# Mutational analysis of a minibinder against flavodoxin

The target was flavodoxin, a small electron-transfer protein, from a Gammaproteobacteria bacterium. The site considered here comprised helices and loops, mostly toward its C-terminus. All structures and effects on binding described below came from computational prediction, not from laboratory measurement.

Target sequence: MKRLVMIYHSQSGRTEDIANSIIRGIGSEDLGIDFESCRALEAGCEQILRADGVIFGTPANFGYMSGILKDFFDRCFYGLEGKVDAMPYSIFVGASTDGVGAIESVRKICSGLRLKEVQEPLIIMRHVKEKEHKLCRDFGLAMAMGLETGIF

Starting binder, 83 residues: MSRRRRYLLNLAIKPFTFFTKKYYESGDPEKAEAARRLARRLARNNPELAERYLEVLEEKGGKWDETERIQYEILKEVKAASQ

Computed backbone of the complex, before any changes:
């Protein structure tokens, strides 16, 4: 059974709403996926070490990922280095004006861990309404299907 | 093909599309090889899905964007080699 983990930070309700919609998407088809969601403050290396794929989520803060997600990477980088090569990952961002810098900051660390980006990043820049909920659900389902079918 | 099956096909193919786009945006041979490995993996692990996507591309009659054209070429190579 494939294991999917989400590691994310949310300060306001927007990034939490995005995460919840992605989770609904992951569960929207009866896939044999073992899923865990964990806040970055509470996560350690073991969440990724036991996973087959990982979704990272962050608000965009001043053109970067949140300090709390960065703290997770600072705590865990060397515990993961050399142990997670080619693991599929994807990124979601809740942004007010621009999410590109946040994505690039996560990509830089994930490249150092030799993780493999497998989806276009999801950037939500508005209130999460039905259109945005559908994008979030599709993002989650696509990640889960890729793991379950063995395509990644 | 039903609307739901087409929807699920499109989601399952997204990784192949993503790697194919990275290849032609960068011109990087390693990205091209990653796209081919994905196509081989798709064909081995889910041959019905690979065949259905090839049929979708063929129905377009060559009216493809660059990503679709490259995907068609890769899938034809993989299919020819898998005999």
């Amino acid at each position: 059974m494939k294991r999917l983990v989400m590691i994310y930070h949310s300060q306001s309700g927007r990034t939490e709403d995005i995460a919840n919609s992605i989770i609904r998407g992951i569960g929207s088809e009866d896939l044999g996926i073992d899923f865990e969601s964990c806040r970055a403050l509470e996560a350690g290396c073991e969440q990724i070490l036991r996973a087959d794929g990982v979704i990272f989520g962050t608000p965009a803060n001043f053109g970067y990922m949140s300090g709390i997600l960065k703290d997770f990477f600072d705590r865990c980088f060397y515990g993961l280095e050399g142990k997670v090569d080619a693991m599929p990952y994807s990124i979601f961002v809740g942004a007010s004006t621009d999410g590109v810098g946040a994505i690039e900051s996560v990509r830089k660390i994930c490249s150092g861990l030799r993780l493999k980006e497998v989806q276009e990043p999801l950037i939500i820049m508005r209130h999460v309404k039905e259109k945005e909920h559908k994008l979030c659900r599709d993002f989650g389902l696509a990640m889960a299907m890729g793991l379950e079918t063995g395509i990644f | 093909m039903s609307r739901r099956r087409r929807y699920l096909l499109n989601l399952a193919i997204k990784p192949f599309t993503f790697f194919t786009k990275k290849y032609y945006e960068s011109g990087d041979p390693e990205k091209a090889e990653a796209a081919r490995r994905l196509a081989r993996r798709l064909a081995r692990n889910n041959p019905e899905l690979a065949e259905r996507y090839l049929e979708v591309l063929e129905e377009k009659g060559g009216k493809w964007d660059e990503t679709e054209r490259i995907q068609y070429e890769i899938l034809k190579e993989v299919k020819a080699a898998s005999q």

Each step mutated the best binder so far, called the reference, and compared the variant with it. Mutations always refer to the binder.

## 1. L11F and L38Y

Together, L11F and L38Y were predicted to make the binder less potent than the starting design. The mutations lay in helices 1 and 2, respectively. Neither binder could be placed reliably on the target, so contacts offered no explanation.

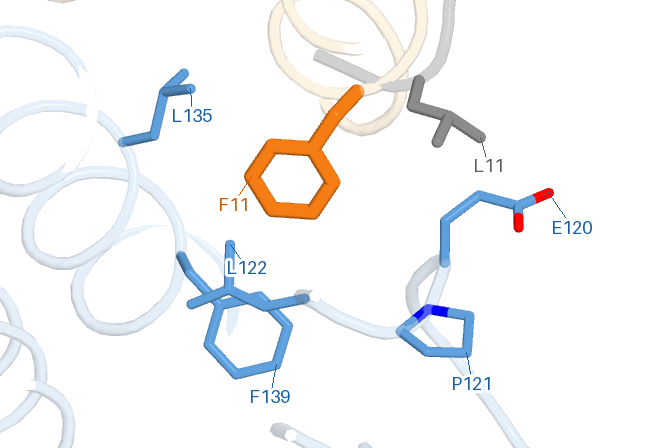
L11F near target Glu120, Pro121, Leu122, Leu135 and Phe139, with the old binder laid onto the new pose (old side chain gray, new orange, target residues blue). Dashes in these pictures mark polar contacts in a single prediction; some don't hold up in repeat predictions, and the text doesn't count them.

## 2. N46H

The N46H variant was modelled as a worse binder than the reference. With either asparagine or histidine at this loop position, the binding mode remained uncertain.

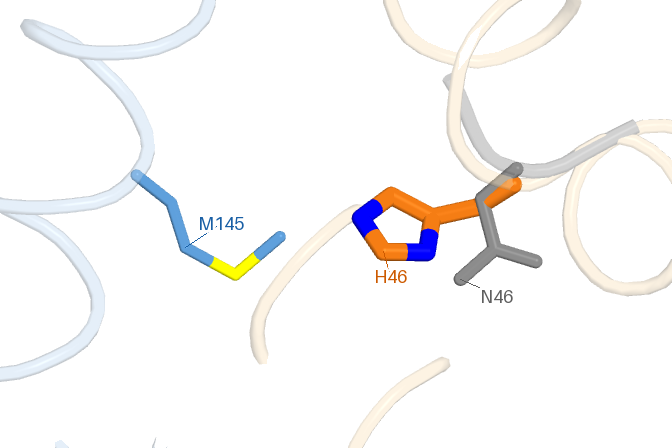
N46H near target Met145, with the old binder laid onto the new pose.

## 3. L8V

The L8V variant was expected to bind less tightly than the reference. Shortening this helix 1 side chain yielded no dependable complex to interpret.

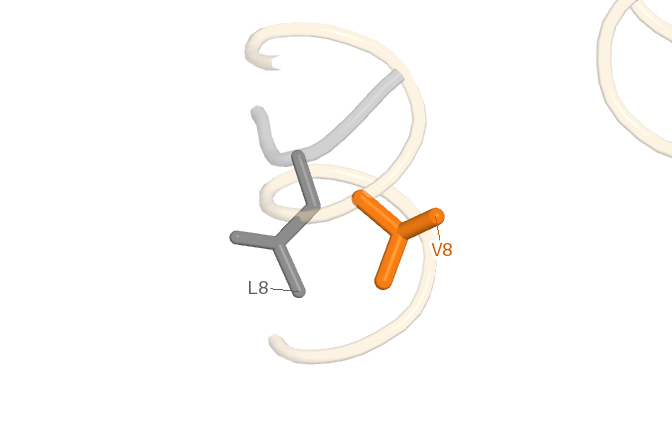
L8V, with the old binder laid onto the new pose and no target residue nearby.

## 4. T17V, F19W and V56Q

Combining T17V, F19W and V56Q lowered predicted potency. These changes in helices 1 and 3 left the placement unresolved, and their individual effects could not be separated.

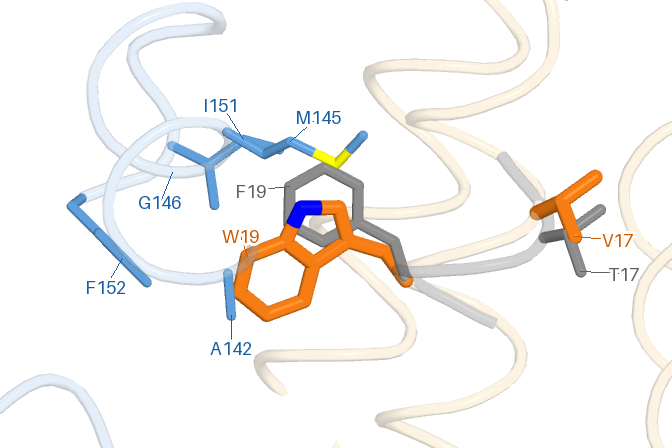
F19W and T17V near target Ala142, Met145, Ile151 and Phe152, with the old binder laid onto the new pose.

## 5. F19L

The F19L variant was predicted to be a better binder and became the reference. A defined pose emerged, with Leu19 of helix 1 resting against target Lys116 and Val118. The smaller, branched leucine may have fitted this target loop more readily than an aromatic ring.

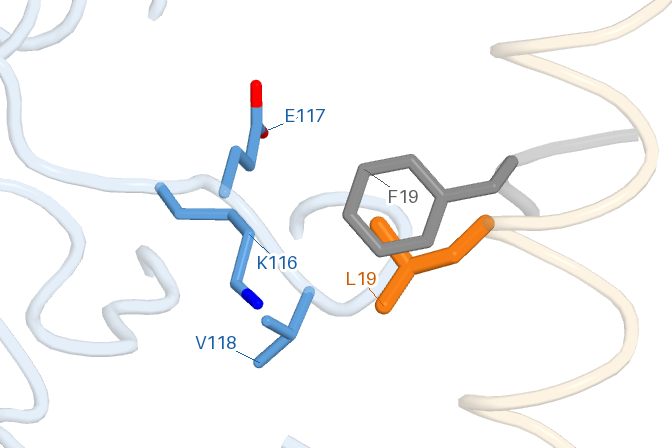
F19L beside target Lys116, Glu117 and Val118.

## 6. P15S

The P15S variant was computed to bind less tightly than the reference. Pro15 in helix 1 had lain against target Phe152, whereas the serine variant had no reliable pose. Losing proline's nonpolar ring may have been costly in this background.

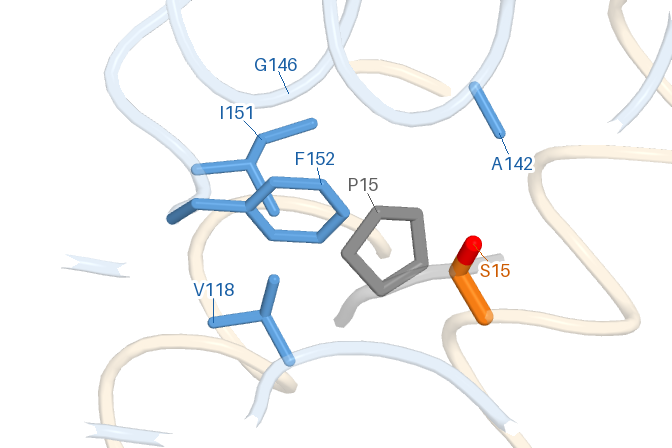
P15S near target Val118, Ala142, Ile151 and Phe152.

## 7. R40E

R40E raised predicted potency and was carried forward. Neither arginine nor glutamate at this helix 2 position contacted the target consistently. Any benefit was presumably indirect, perhaps through reduced repulsion within an arginine-rich helix.

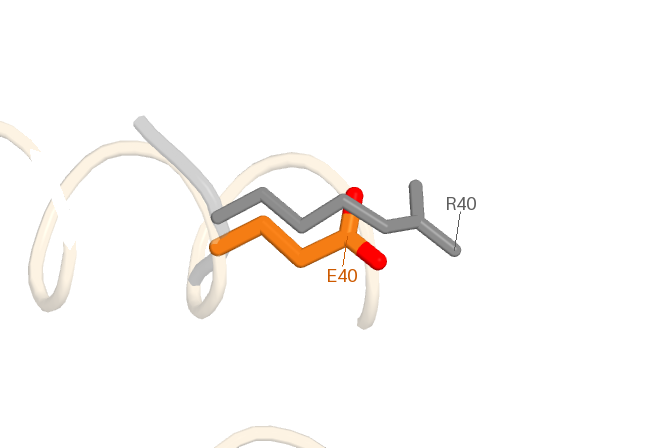
R40E, with no target residue close enough to draw.

## 8. Y7K

The Y7K variant was modelled as a far worse binder than the reference. Tyr7 in helix 1 had packed against and hydrogen-bonded to target Asp138. Although lysine could in principle pair with aspartate, the pose became uncertain, suggesting that charge could not replace the aromatic ring.

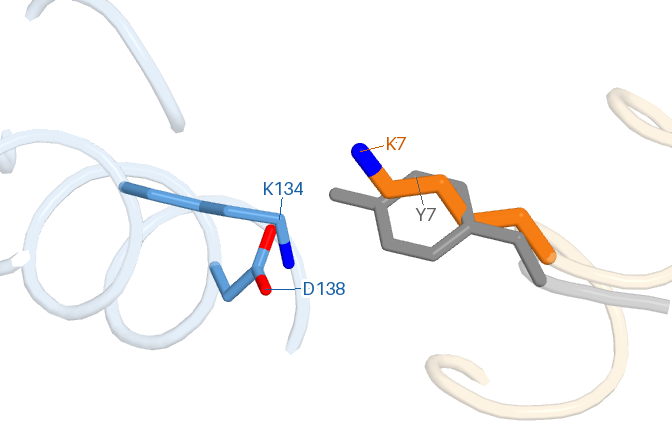
Y7K near target Lys134 and Asp138.

## 9. N46F

The N46F variant was expected to bind far less tightly than the reference. Loop residue Asn46 had only grazed target Thr149, and that marginal contact did not explain why phenylalanine left the complex poorly defined.

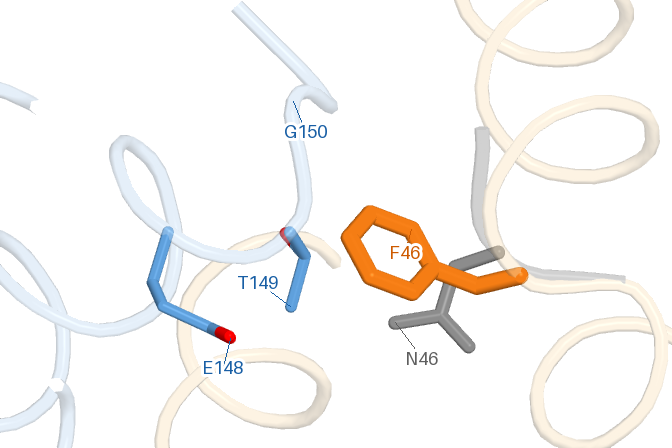
N46F laid onto the earlier pose, near target Glu148, Thr149 and Gly150.

## 10. K31Y

K31Y sharply reduced predicted potency, and the variant could not be positioned with confidence. Lys31 in helix 2 had made no persistent target contact, so the cause was unclear.

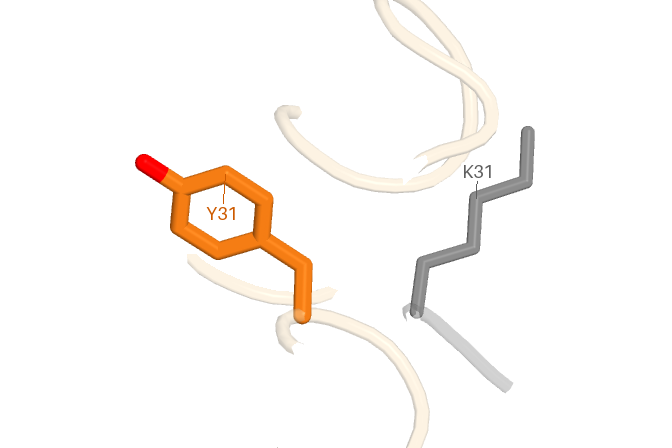
K31Y laid onto the earlier pose, with no target residue nearby.

## 11. F18I

The F18I variant was computed to be a much poorer binder than the reference. Phe18 in helix 1 had covered target Glu117, Val118, Gln119 and Glu120; with isoleucine, no clear pose remained. A broad, flat ring probably suited this stretch of loop better than a compact, branched side chain.

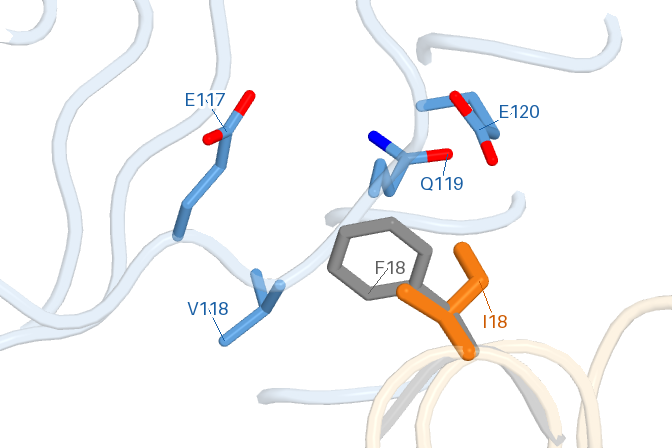
F18I laid onto the earlier pose, beside target Glu117 through Glu120.

## 12. A12L

The A12L variant was predicted to bind much less tightly than the reference. Ala12 in helix 1 had lightly brushed target Met145 and Ile151. The leucine variant lacked a settled placement, possibly because there was too little room for the added bulk.

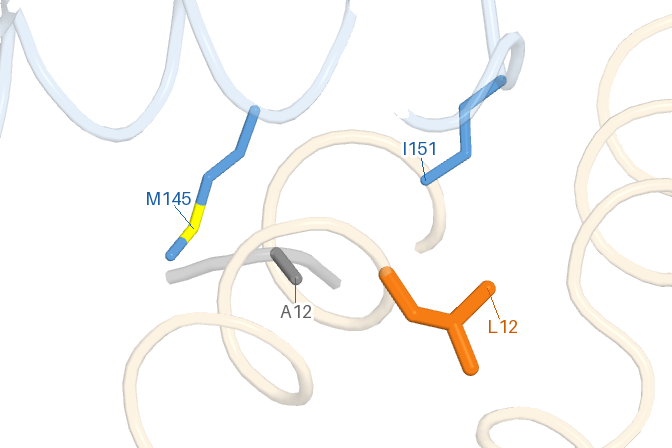
A12L laid onto the earlier pose, near target Met145 and Ile151.

## 13. L11V, P15H, F16M and F18A

L11V, P15H, F16M and F18A together made the binder far less potent in the prediction. In helix 1, Leu11 had met target Asp138 and Leu141, Pro15 had met target Phe152, Phe16 had skimmed target Ile151, and Phe18 had covered target Glu117 through Glu120. No trustworthy pose survived. Removal of the Phe18 ring was a plausible contributor given step 11, but no mutation was isolated.

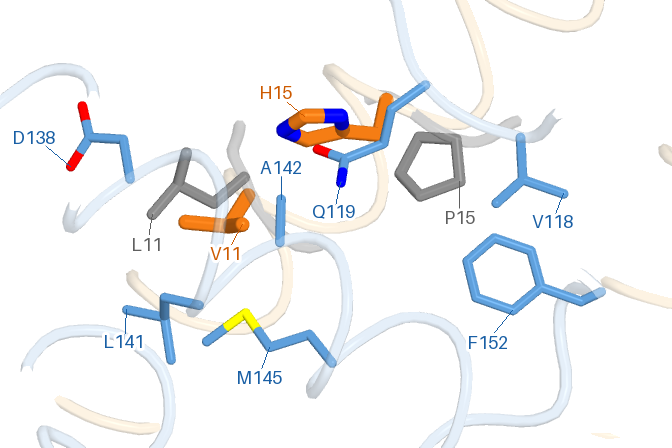
P15H and L11V laid onto the earlier pose, near target Val118, Asp138, Leu141, Met145 and Phe152.

## 14. L11I and R41N

The variant with L11I and R41N was modelled as a better binder and became the reference. Ile11 kept leucine's contacts with target Asp138 and Leu141 and also reached Ala142 and Met145. In helix 2, Arg41 had touched target Phe152 while sitting near the similarly charged target Lys116. Asn41 instead packed against target Ile151 and hydrogen-bonded to its backbone.

Broader packing, the new bond or relief of repulsion may have outweighed the contacts lost between binder Leu8 and target Met145, and between binder Leu49 and target Thr149.

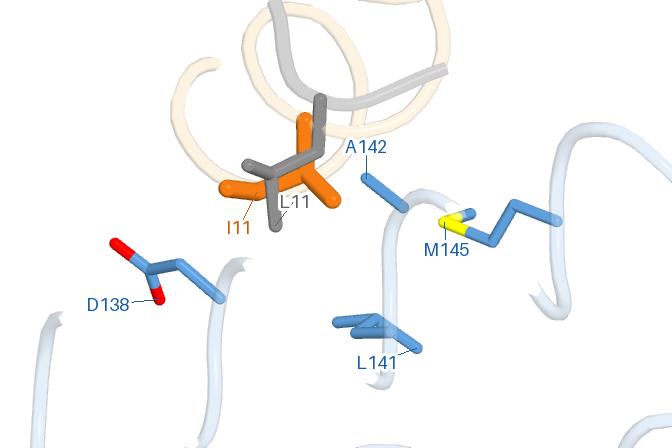
L11I beside target Asp138, Leu141, Ala142 and Met145.

## 15. R4K, N41W and L42M

The variant with R4K, N41W and L42M was expected to bind far less tightly than the reference. Arg4 in helix 1 had formed a salt bridge with target Glu29, while Asn41 and Leu42 in helix 2 had engaged target Ile151. The binding mode became indeterminate. Replacing a small hydrogen-bonding amide with tryptophan may have contributed, although the other mutations could not be excluded.

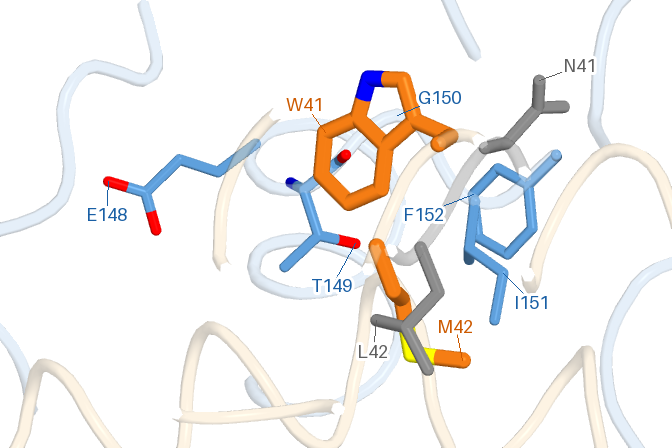
N41W and L42M laid onto the earlier pose, near target Glu148 through Phe152.

## 16. K31Y, A34I and R37K

K31Y, A34I and R37K, all in helix 2, jointly increased predicted potency and were retained. Unlike alanine, Ile34 just reached target Lys116, while positions 31 and 37 still lacked steady contacts. Elsewhere, binder Glu30 gained a salt bridge with target Lys116, and binder Leu8 returned to target Met145. Against this, binder Lys22 approached the positive target Arg107, and binder Ala12 and Leu19 lost their packing with target Met145 and Lys116, respectively.

No single mutation could be credited. K31Y had fared very poorly alone in step 10, so its effect apparently depended on the surrounding sequence.

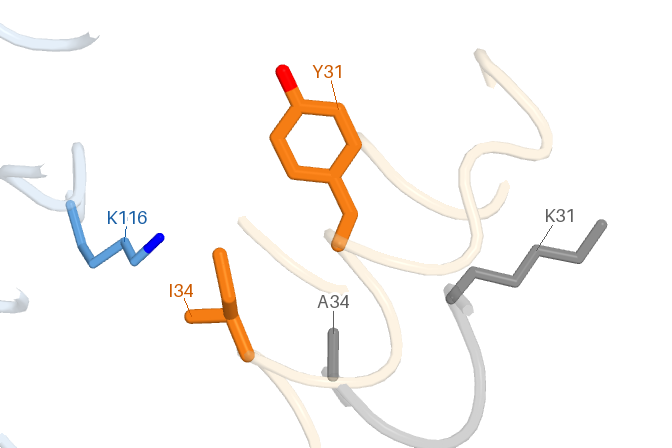
A34I and K31Y with target Lys116, the old binder laid onto the new pose.

## 17. L8I, P15S, K37E and N46F

The variant with L8I, P15S, K37E and N46F was computed to bind more tightly and became the reference. The pose shifted. Leu8 had contacted target Glu29 and Met145, whereas Ile8 lay against target Met145, Thr149 and Ile151. Ser15 preserved proline's contact with target Phe152 and replaced packing against target Val118 with a hydrogen bond to its backbone. Glu37 formed a salt bridge with target Lys116, which lysine could not do. Phe46 packed against target Thr149 and Ile151, where asparagine had scarcely reached Thr149.

Binder Arg4 also switched its salt bridge from target Glu29 to Glu148. Binder Tyr7 and Ile11 gave up their respective hydrogen bond and packing with target Asp138, and gained target Met145 and Ile151. P15S and N46F had each been unfavorable alone, suggesting that their new contacts relied on the altered sequence or pose.

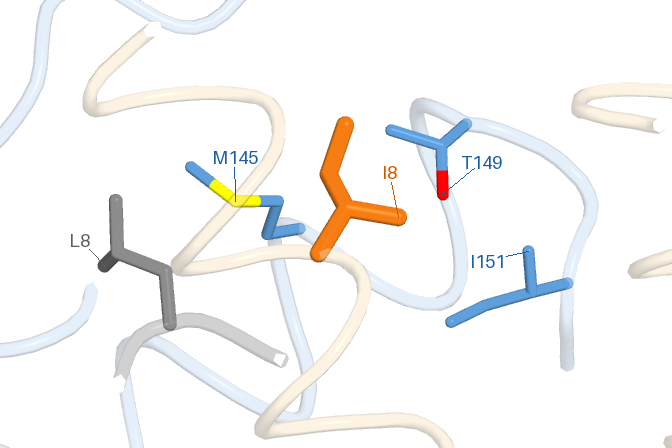
L8I beside target Met145, Thr149 and Ile151, with the old binder laid onto the new pose.

## 18. E30Y

E30Y left predicted potency about equal to that of the reference and was not adopted. Glu30 in helix 2 had hydrogen-bonded to target Ser111, whereas Tyr30 bonded to the backbone of target Leu115 and Glu117. Binder Tyr31 lost a hydrogen bond to target Arg107, so gains and losses may have cancelled.

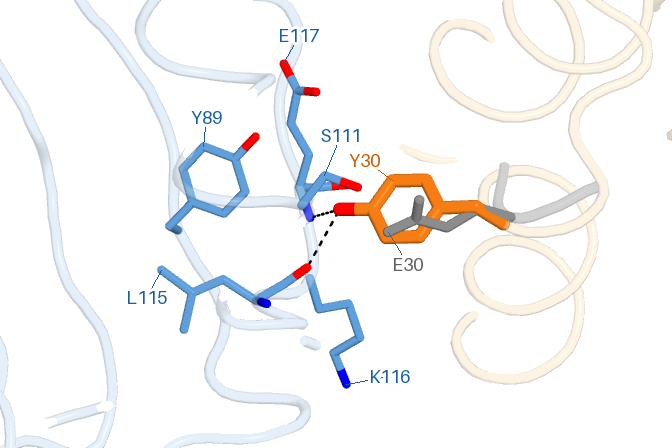
E30Y near target Tyr89, Ser111, Leu115, Lys116 and Glu117.

## Final design and interface preferences

The best design came from step 17 and was predicted to bind far better than the start. It carried L8I, L11I, P15S, F19L, K31Y, A34I, R37E, R40E, R41N and N46F.

Final sequence: MSRRRRYILNIAIKSFTFLTKKYYESGDPEYAEIARELAENLARNFPELAERYLEVLEEKGGKWDETERIQYEILKEVKAASQ

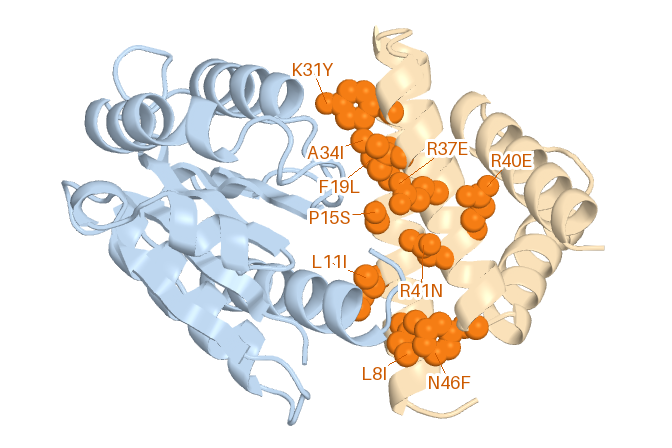
The final complex, with the target pale blue, the binder pale orange and side chains differing from the start as orange spheres.

The predictions favored nonpolar coverage of the target's C-terminal helix and tail, especially Met145, Ile151 and Phe152. The binder supplied this through aliphatic Ile8, Ile11 and Leu38, flanked by aromatic Tyr7 and Phe46, while its Phe18 ring lay along the target loop from Glu117 to Pro121. Small polar side chains suited the exposed backbone: binder Ser15, Asn41 and Asn45 bonded to target Val118, Ile151 and Gly150, respectively. At the rim, binder Arg3, Arg4 and Glu37 paired with the oppositely charged target Glu29, Glu148 and Lys116, and binder Glu30 and Tyr31 added hydrogen bonds.

The predictions disfavored removing the rings at binder positions 7 and 18 or enlarging Ala12 to leucine, and preferred leucine to phenylalanine at 19. Less directly, they argued against bulk at 41 and positive charge near target Lys116. Binder Ser15, Tyr31 and Phe46 were favored only in combination with other mutations, so they should not be assumed to help on their own.